The starting design is a 77-residue minibinder that lies edge to edge against a strand of TsaE, a bacterial tRNA threonylcarbamoyladenosine biosynthesis protein. All structures and binding effects here are computed, not measured.

Target: MTKQVIFNNQTETEDFAKALALKLKPGNVIRLLGPLGSGKSVIARTIIKALGTKEKHIPSPTYTLVQAYDDTTTPIAHMDLYRLDDADEIFDLDIEYYLENGILLVEWPQIADIHLPKNCITIEFEPSTEDSDIRKATVSGIEI

Starting binder: MKKYYARLQFESGAFVTFEAPEGNAAAVREIVRRFVKANPEFLDYRPTVYLEGKPFVPSGPPEDPEEVFDFKKLLKQ

Computed backbone of the complex, before any changes:
Amino acid sequence: MTKQVIFNNQTETEDFAKALALKLKPGNVIRLLGPLGSGKSVIARTIIKALGTKEKHIPSPTYTLVQAYDDTTTPIAHMDLYRLDDADEIFDLDIEYYLENGILLVEWPQIADIHLPKNCITIEFEPSTEDSDIRKATVSGIEI
Amino acid sequence: MKKYYARLQFESGAFVTFEAPEGNAAAVREIVRRFVKANPEFLDYRPTVYLEGKPFVPSGPPEDPEEVFDFKKLLKQ
């Protein structure tokens, strides 16, 4: 059910995200937890690319609330809810479309968990040491 | 508290949504400036910009939903 994964470098994080992308289906939600710089955005960016967007560049998540892609195999949105004040604000972000028809990648999901499916995929990164490229995460809600 | 949202819509169909404090032109300019600074590869993109679901143009209120935003022009200010 819950599995610890160790990523020795960014390439290993990307390889994990590519493998995960092959298993995703409409209605899947991935909760991405962990501190800034832990690998959450690397996973999100890699999944979006693996789903086949024609966009050459995936923007940095800094200051963005939603990044959405409809040209992928399955519609996908990457949301960062850090700045939300109320759970219901997610409905201003078209979340229902992605819950029904697409894949949703959510950073800082806690404020909105009451609106997310009960069996989400969860990837939670541990804090990393400042002099290490090693990242550790706990993965649940999917066999990978 | 009322929140305002701006959207940068790209030709591919992809889009990015931002919070636009106070919902005005200054907020949109700052959002775009920050976005291109963080993502310089997007400098040559020509997104359609929406503020609260209505088209936005840099020189005035939004009037033409097909008008595209010129990042290079904005960054010269």

The binder's second strand pairs through the backbones of F15 and T17 with target A68, V66 and L65. On one side, binder F35, N39 and F42 gather around target P59, while binder S12 and Y45 hydrogen-bond to target E55. On the other, binder K3 and Y5 reach an acidic patch. Every mutation is in the binder, and each variant is built from and compared with the running best, initially this design.

Is the variant with T17→V and V57→P predicted to be the better binder?

Result: No, it is predicted to be worse. Valine keeps the strand pairing with target L65 and V66, and the loop proline only grazes target D92. The binder shifts, and its Y5 leaves target D92 and L93, but neither mutation can be singled out.

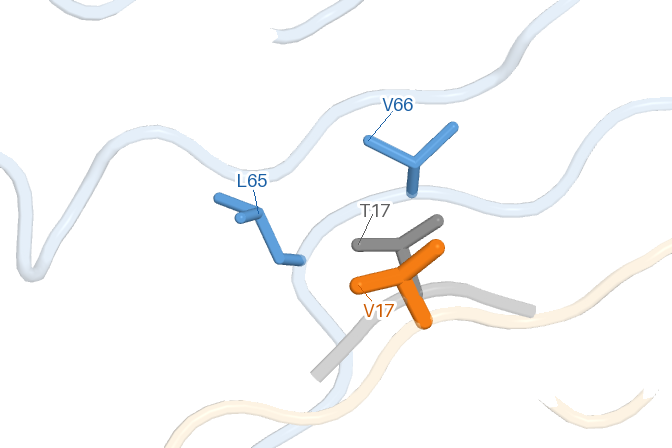
T17→V beside target L65 and V66, with the old side chain gray, the new one orange and target residues blue. Only one of the repeated predictions is pictured each time, with dashes for its possible hydrogen bonds; a bond that most other predictions lack is treated as absent in the text.

Predict the direction in which K3→H with E41→H shifts computed affinity.

Result: Downward; affinity likely drops sharply. No reliable pose emerges. Binder K3 formed salt bridges with target D85 and E89, which a shorter, mostly neutral histidine may not sustain. Binder E41's contact with target H57 could also matter.

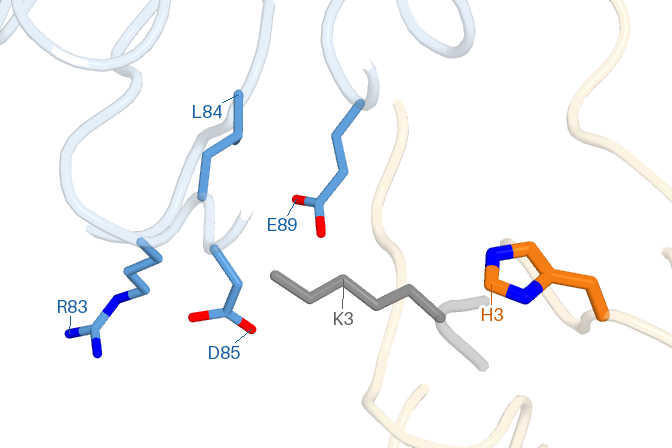
K3→H, laid onto the earlier pose, near target R83, D85 and E89.

Does K3→H with F42→H bring about stronger predicted binding than the running best?

Result: No, predicted binding weakens greatly. The placement is again uncertain. Besides removing the lysine, this variant puts a polar ring where binder F42, in the second helix, rested against target H57 and P59.

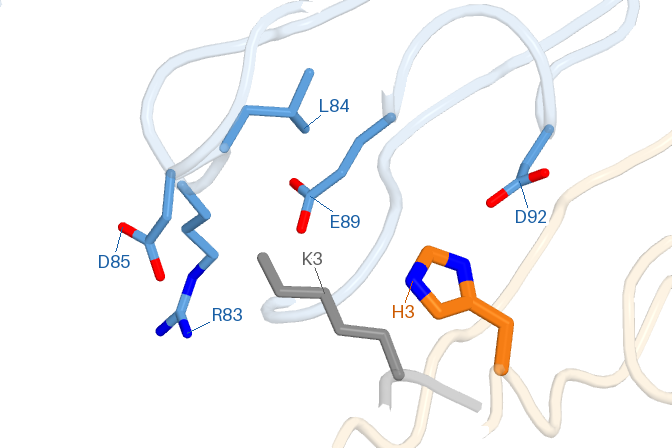
K3→H near target R83, D85 and E89.

If we make F18→Y and R34→K, do we lose predicted affinity?

Result: No, predicted affinity is about the same. Tyrosine keeps the strand's ring against target Y63 and T64, so the hydroxyl seems tolerated. Lysine, in the first helix, gives up the arginine's contact with target Y63. The starting design stays.

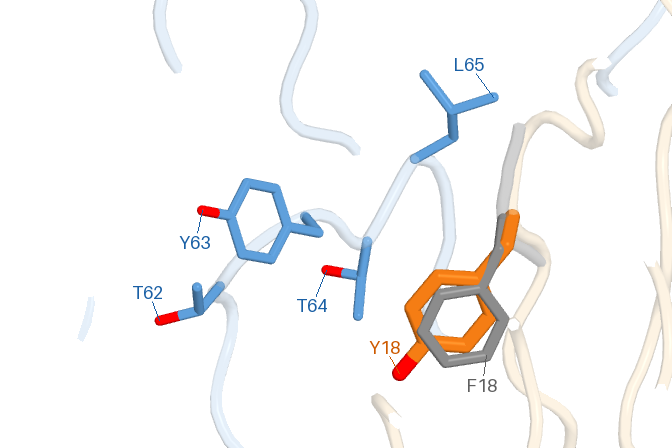
F18→Y beside target Y63 and T64.

What happens to modelled binding when the binder carries F35→Q and N39→L?

Result: Binding probably deteriorates. Glutamine trades the ring's contact with target P59 for a hydrogen bond to target T62. Leucine still touches P59 but cannot make the asparagine's hydrogen bond to the backbone of target S60. Binder F18 also leaves target Y63 and T64, so the new bond may be poor compensation.

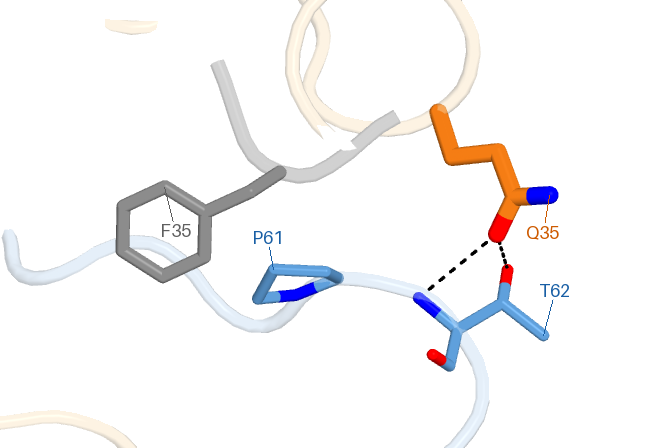
F35→Q near target P61 and T62, with the old binder laid onto the new pose.

Is the variant with K3→Q and N39→L predicted to bind better?

Result: No, it is predicted to be far worse. The model cannot place it with confidence. Losing both the charge facing target D85 and E89 and the hydrogen bond to target S60 may weaken both flanks.

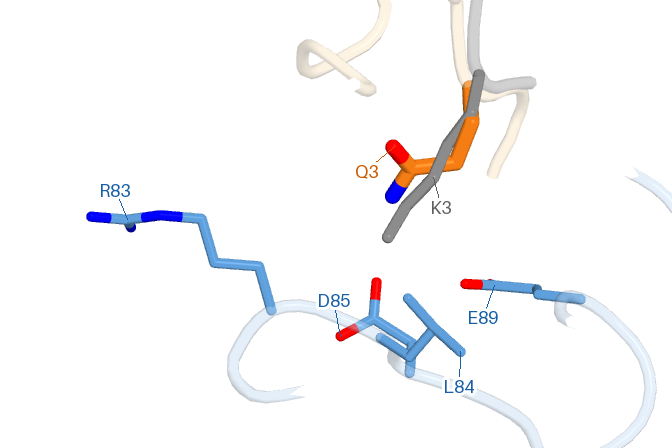
K3→Q, laid onto the earlier pose, near target R83, D85 and E89.

Which way do F15→M, E41→R and F42→L shift predicted affinity?

Result: Downward; affinity likely drops a long way. There is no dependable complex to inspect. The mutations remove rings that lay against target A68, H57 and P59 and reverse a charge beside H57, and any of these could contribute.

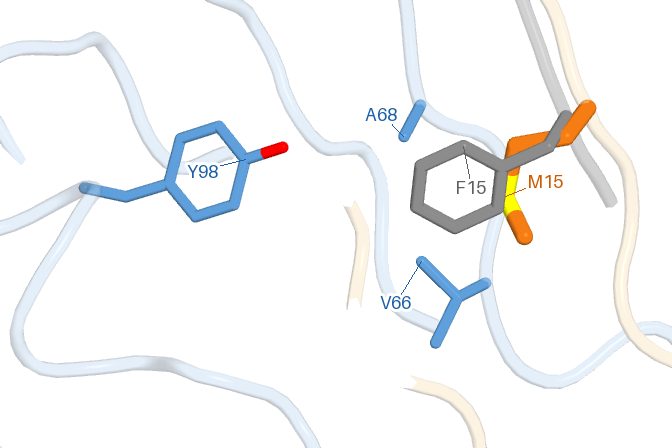
F15→M near target V66, A68 and Y98.

Do K3→R, E19→M and F42→H bring about stronger predicted binding?

Result: No, predicted binding is much weaker. The pose is unresolved. Arginine preserves the positive charge and binder E19 had no stable contact, which casts suspicion on losing F42, though it does not prove the case.

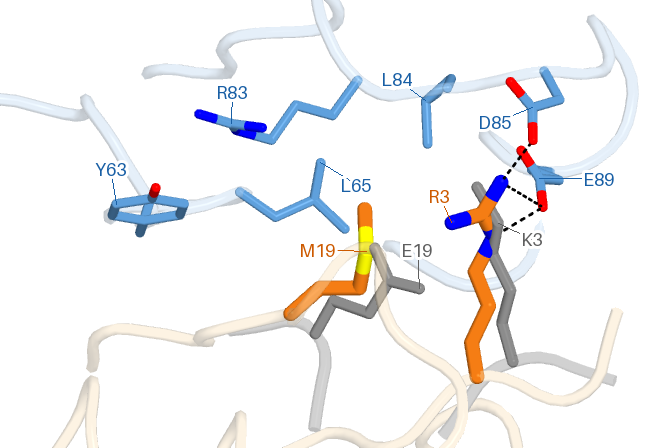
K3→R and E19→M near target L65, R83, D85 and E89.

If we make S12→D and Y45→A, do we lose predicted affinity?

Result: Yes, predicted affinity falls steeply. No trustworthy pose is found. Both original loop residues hydrogen-bonded to target E55. Alanine cannot do so, and aspartate would probably repel the glutamate.

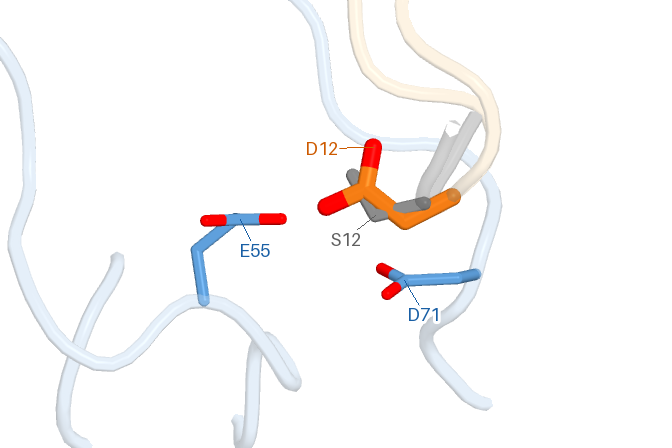
S12→D near target E55 and D71.

What happens to modelled binding with F15→M, A38→L and N39→E?

Result: Binding probably deteriorates. Methionine keeps the backbone pairing with target A68 but loses the ring's contact. Leucine reaches from the first helix to target T62 and Y63, and glutamate hydrogen-bonds to both the backbone and side chain of target S60. These largely favorable contacts do not explain the decline.

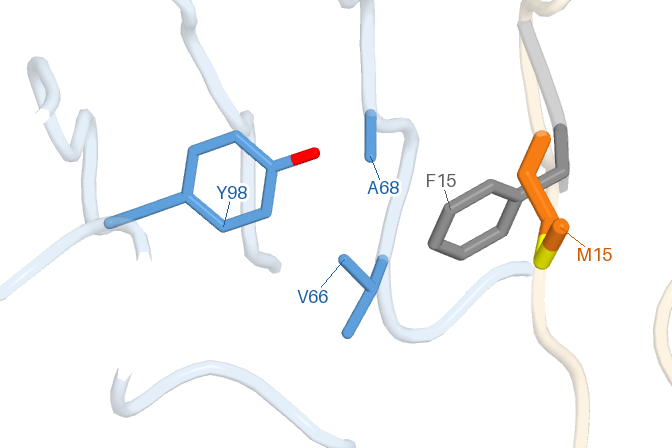
F15→M beside target V66, A68 and Y98.

Is the variant with Y5→F and Y45→W predicted to be the better binder?

Result: No, it is predicted to be much worse. Its position on the target is uncertain. Binder Y5, on the first strand, lay against target L65, D92 and L93, while Y45 bonded to target E55. Both sites stay aromatic, so the lost hydroxyls or tryptophan's bulk may be responsible.

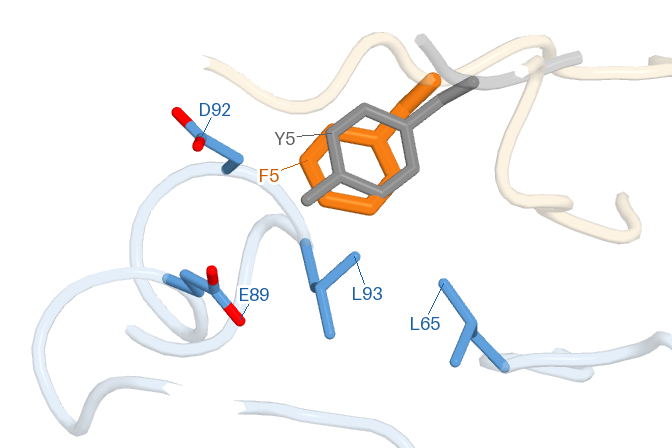
Y5→F near target L65, D92 and L93.

Predict the direction in which A6→V, F10→L and E19→Q shift computed affinity.

Result: Upward; affinity likely rises greatly. On the first strand, valine makes no lasting contact, but leucine settles against target E55 and P59, where phenylalanine only brushed E55. Glutamine removes a negative charge and lightly touches target E89 and its neighbors. The binder shifts, adding a backbone hydrogen bond from its S12 to target E55 while its K3 loses the bridge to target D85. Closer fit and less repulsion are plausible reasons, but the credit is shared. This variant becomes the running best.

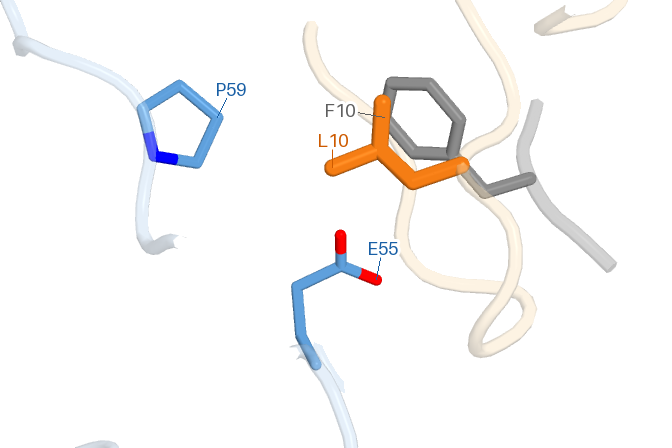
F10→L beside target E55 and P59.

Do L10→K and R34→K bring about stronger predicted binding than the new running best?

Result: No, predicted binding weakens greatly. K10 forms a salt bridge with target E55 but leaves target P59, and binder S12 loses its backbone bond to E55 as the pose moves. K34 still touches target Y63. Since R34→K appeared in a neutral variant earlier, position 10 is the likelier cause, perhaps because a charge is costly to bury there.

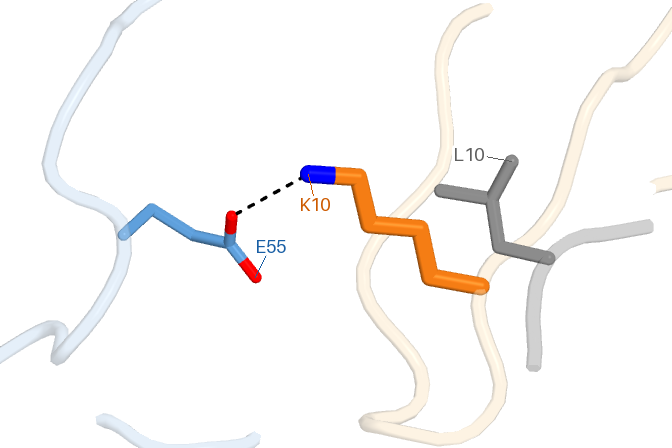
L10→K beside target E55, with the old binder laid onto the new pose.

If we make F18→L, F35→Y and P58→K, do we lose predicted affinity?

Result: Yes, predicted affinity falls sharply. Leucine keeps target T64 but loses Y63, tyrosine only skims target P59, and the loop lysine finds no partner. The binder shifts, and its L10 and V16 also leave P59, suggesting a loosened nonpolar cluster.

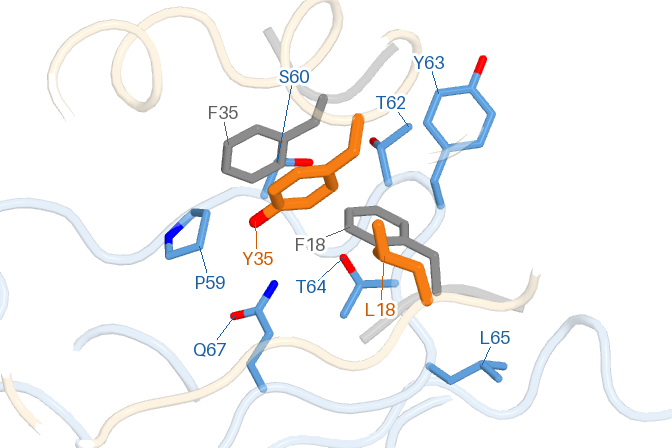
F18→L and F35→Y near target P59, Y63 and T64.

What happens to modelled binding with Y5→F, S12→D and N39→M?

Result: Binding probably deteriorates severely. No convincing pose remains. In the running best, these binder side chains hydrogen-bond to target D92, E55 and the S60 backbone, respectively, and the replacements are all poorly suited to donate those bonds.

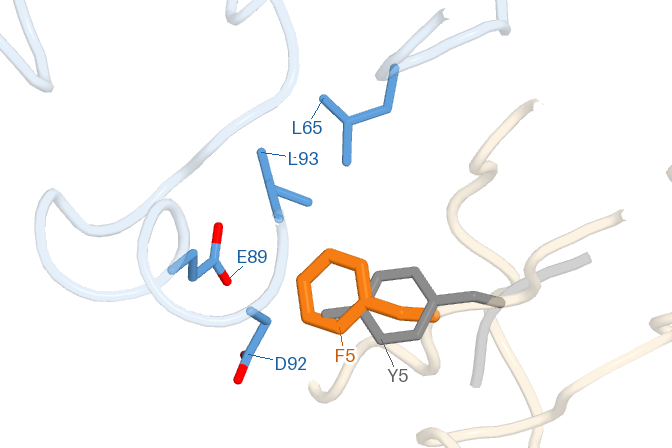
Y5→F near target L65, D92 and L93.

Is the variant with F15→V and T17→V predicted to bind better?

Result: Yes, it is predicted to be better. Both valines keep the backbone pairing, and V17 adds side-chain contact with target V66. Valine favors strands and may steady this edge, although binder L10 and V16 lose touch with target P59. T17→V also appeared in a poorer variant, so its effect may depend on context. Both mutations join the running best.

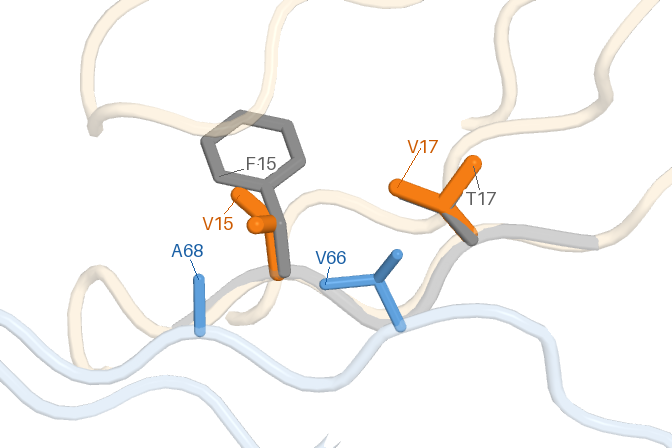
F15→V and T17→V beside target V66 and A68.

Which way do Y5→W, F42→L and S59→T shift predicted affinity?

Result: Downward; affinity likely drops a great deal. Tryptophan extends from target L65 to D92 and L93, while the loop threonine makes no stable contact. Leucine keeps target P59 but loses H57, as does binder Y45. Losing cover over that histidine may outweigh the tryptophan's added contact.

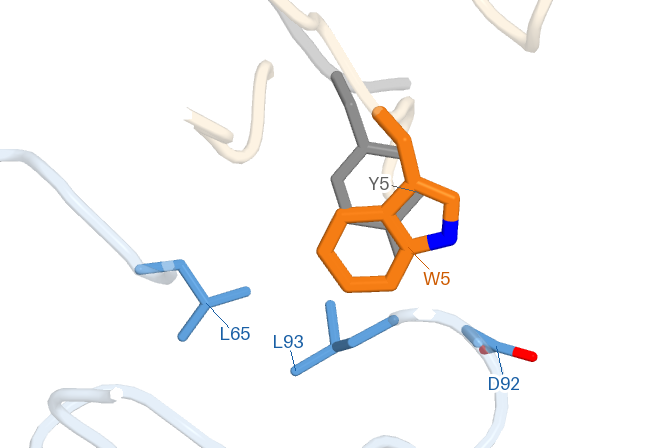
Y5→W beside target L65, D92 and L93.

Do R34→L and N39→D bring about stronger predicted binding?

Result: No, predicted binding weakens. Leucine keeps target Y63 and removes a positive charge near target R83, and aspartate retains the contacts with target P59 and S60. The contacts offer no clear explanation.

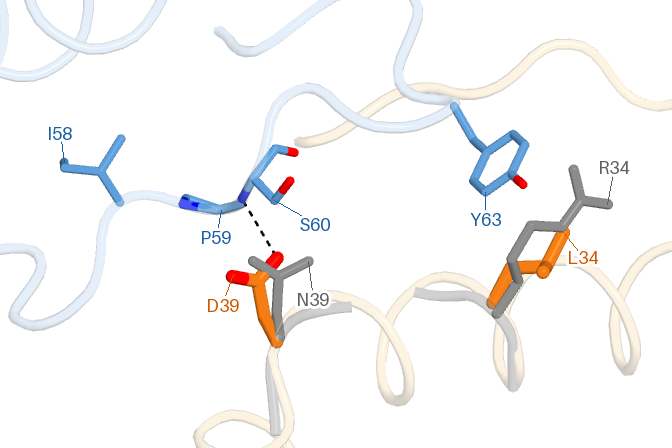
R34→L and N39→D near target P59, S60 and Y63.

If we make V15→W, P55→Y and V57→Y, do we lose predicted affinity?

Result: Yes, predicted affinity falls. Tryptophan adds nothing to the backbone pairing with target A68. Binder P55 and V57 rested against target D92 and D94, but neither tyrosine does, and binder P58 also leaves D94. Large rings may fit this loop poorly.

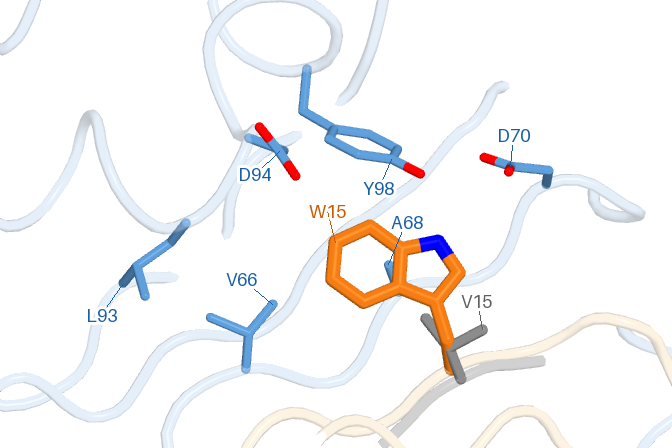
V15→W near target V66, A68 and Y98.

The best design overall carries A6→V, F10→L, F15→V, T17→V and E19→Q. It is predicted to bind far better than the start, with a confidently modelled interface.

Final binder: MKKYYVRLQLESGAVVVFQAPEGNAAAVREIVRRFVKANPEFLDYRPTVYLEGKPFVPSGPPEDPEEVFDFKKLLKQ

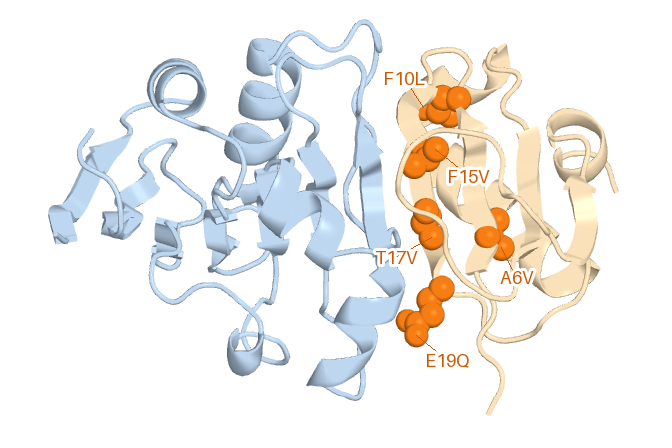
The final complex, with the target pale blue, the binder pale orange and side chains that differ from the start as orange spheres.

For this target, the predictions favor a binder strand paired with target L65, V66 and A68, with valines at binder positions 15 and 17 and an aromatic ring at 18 against target Y63 and T64. Around target H57, P59 and S60, they favor binder F35, F42 and the small, neutral amide of N39. Near target E55, they favor hydroxyl donors at binder 12 and 45 and leucine at 10. By the acidic patch, they favor keeping binder K3, Y5 and the compact P55 and V57, with glutamine at 19.

The predictions argue against a charge at binder position 10 or 12, replacing the ring at 42, and bulky aromatics at 55 and 57. Because mutations always came in groups, these preferences are inferences, and a new salt bridge or extra contact does not by itself signal better predicted binding.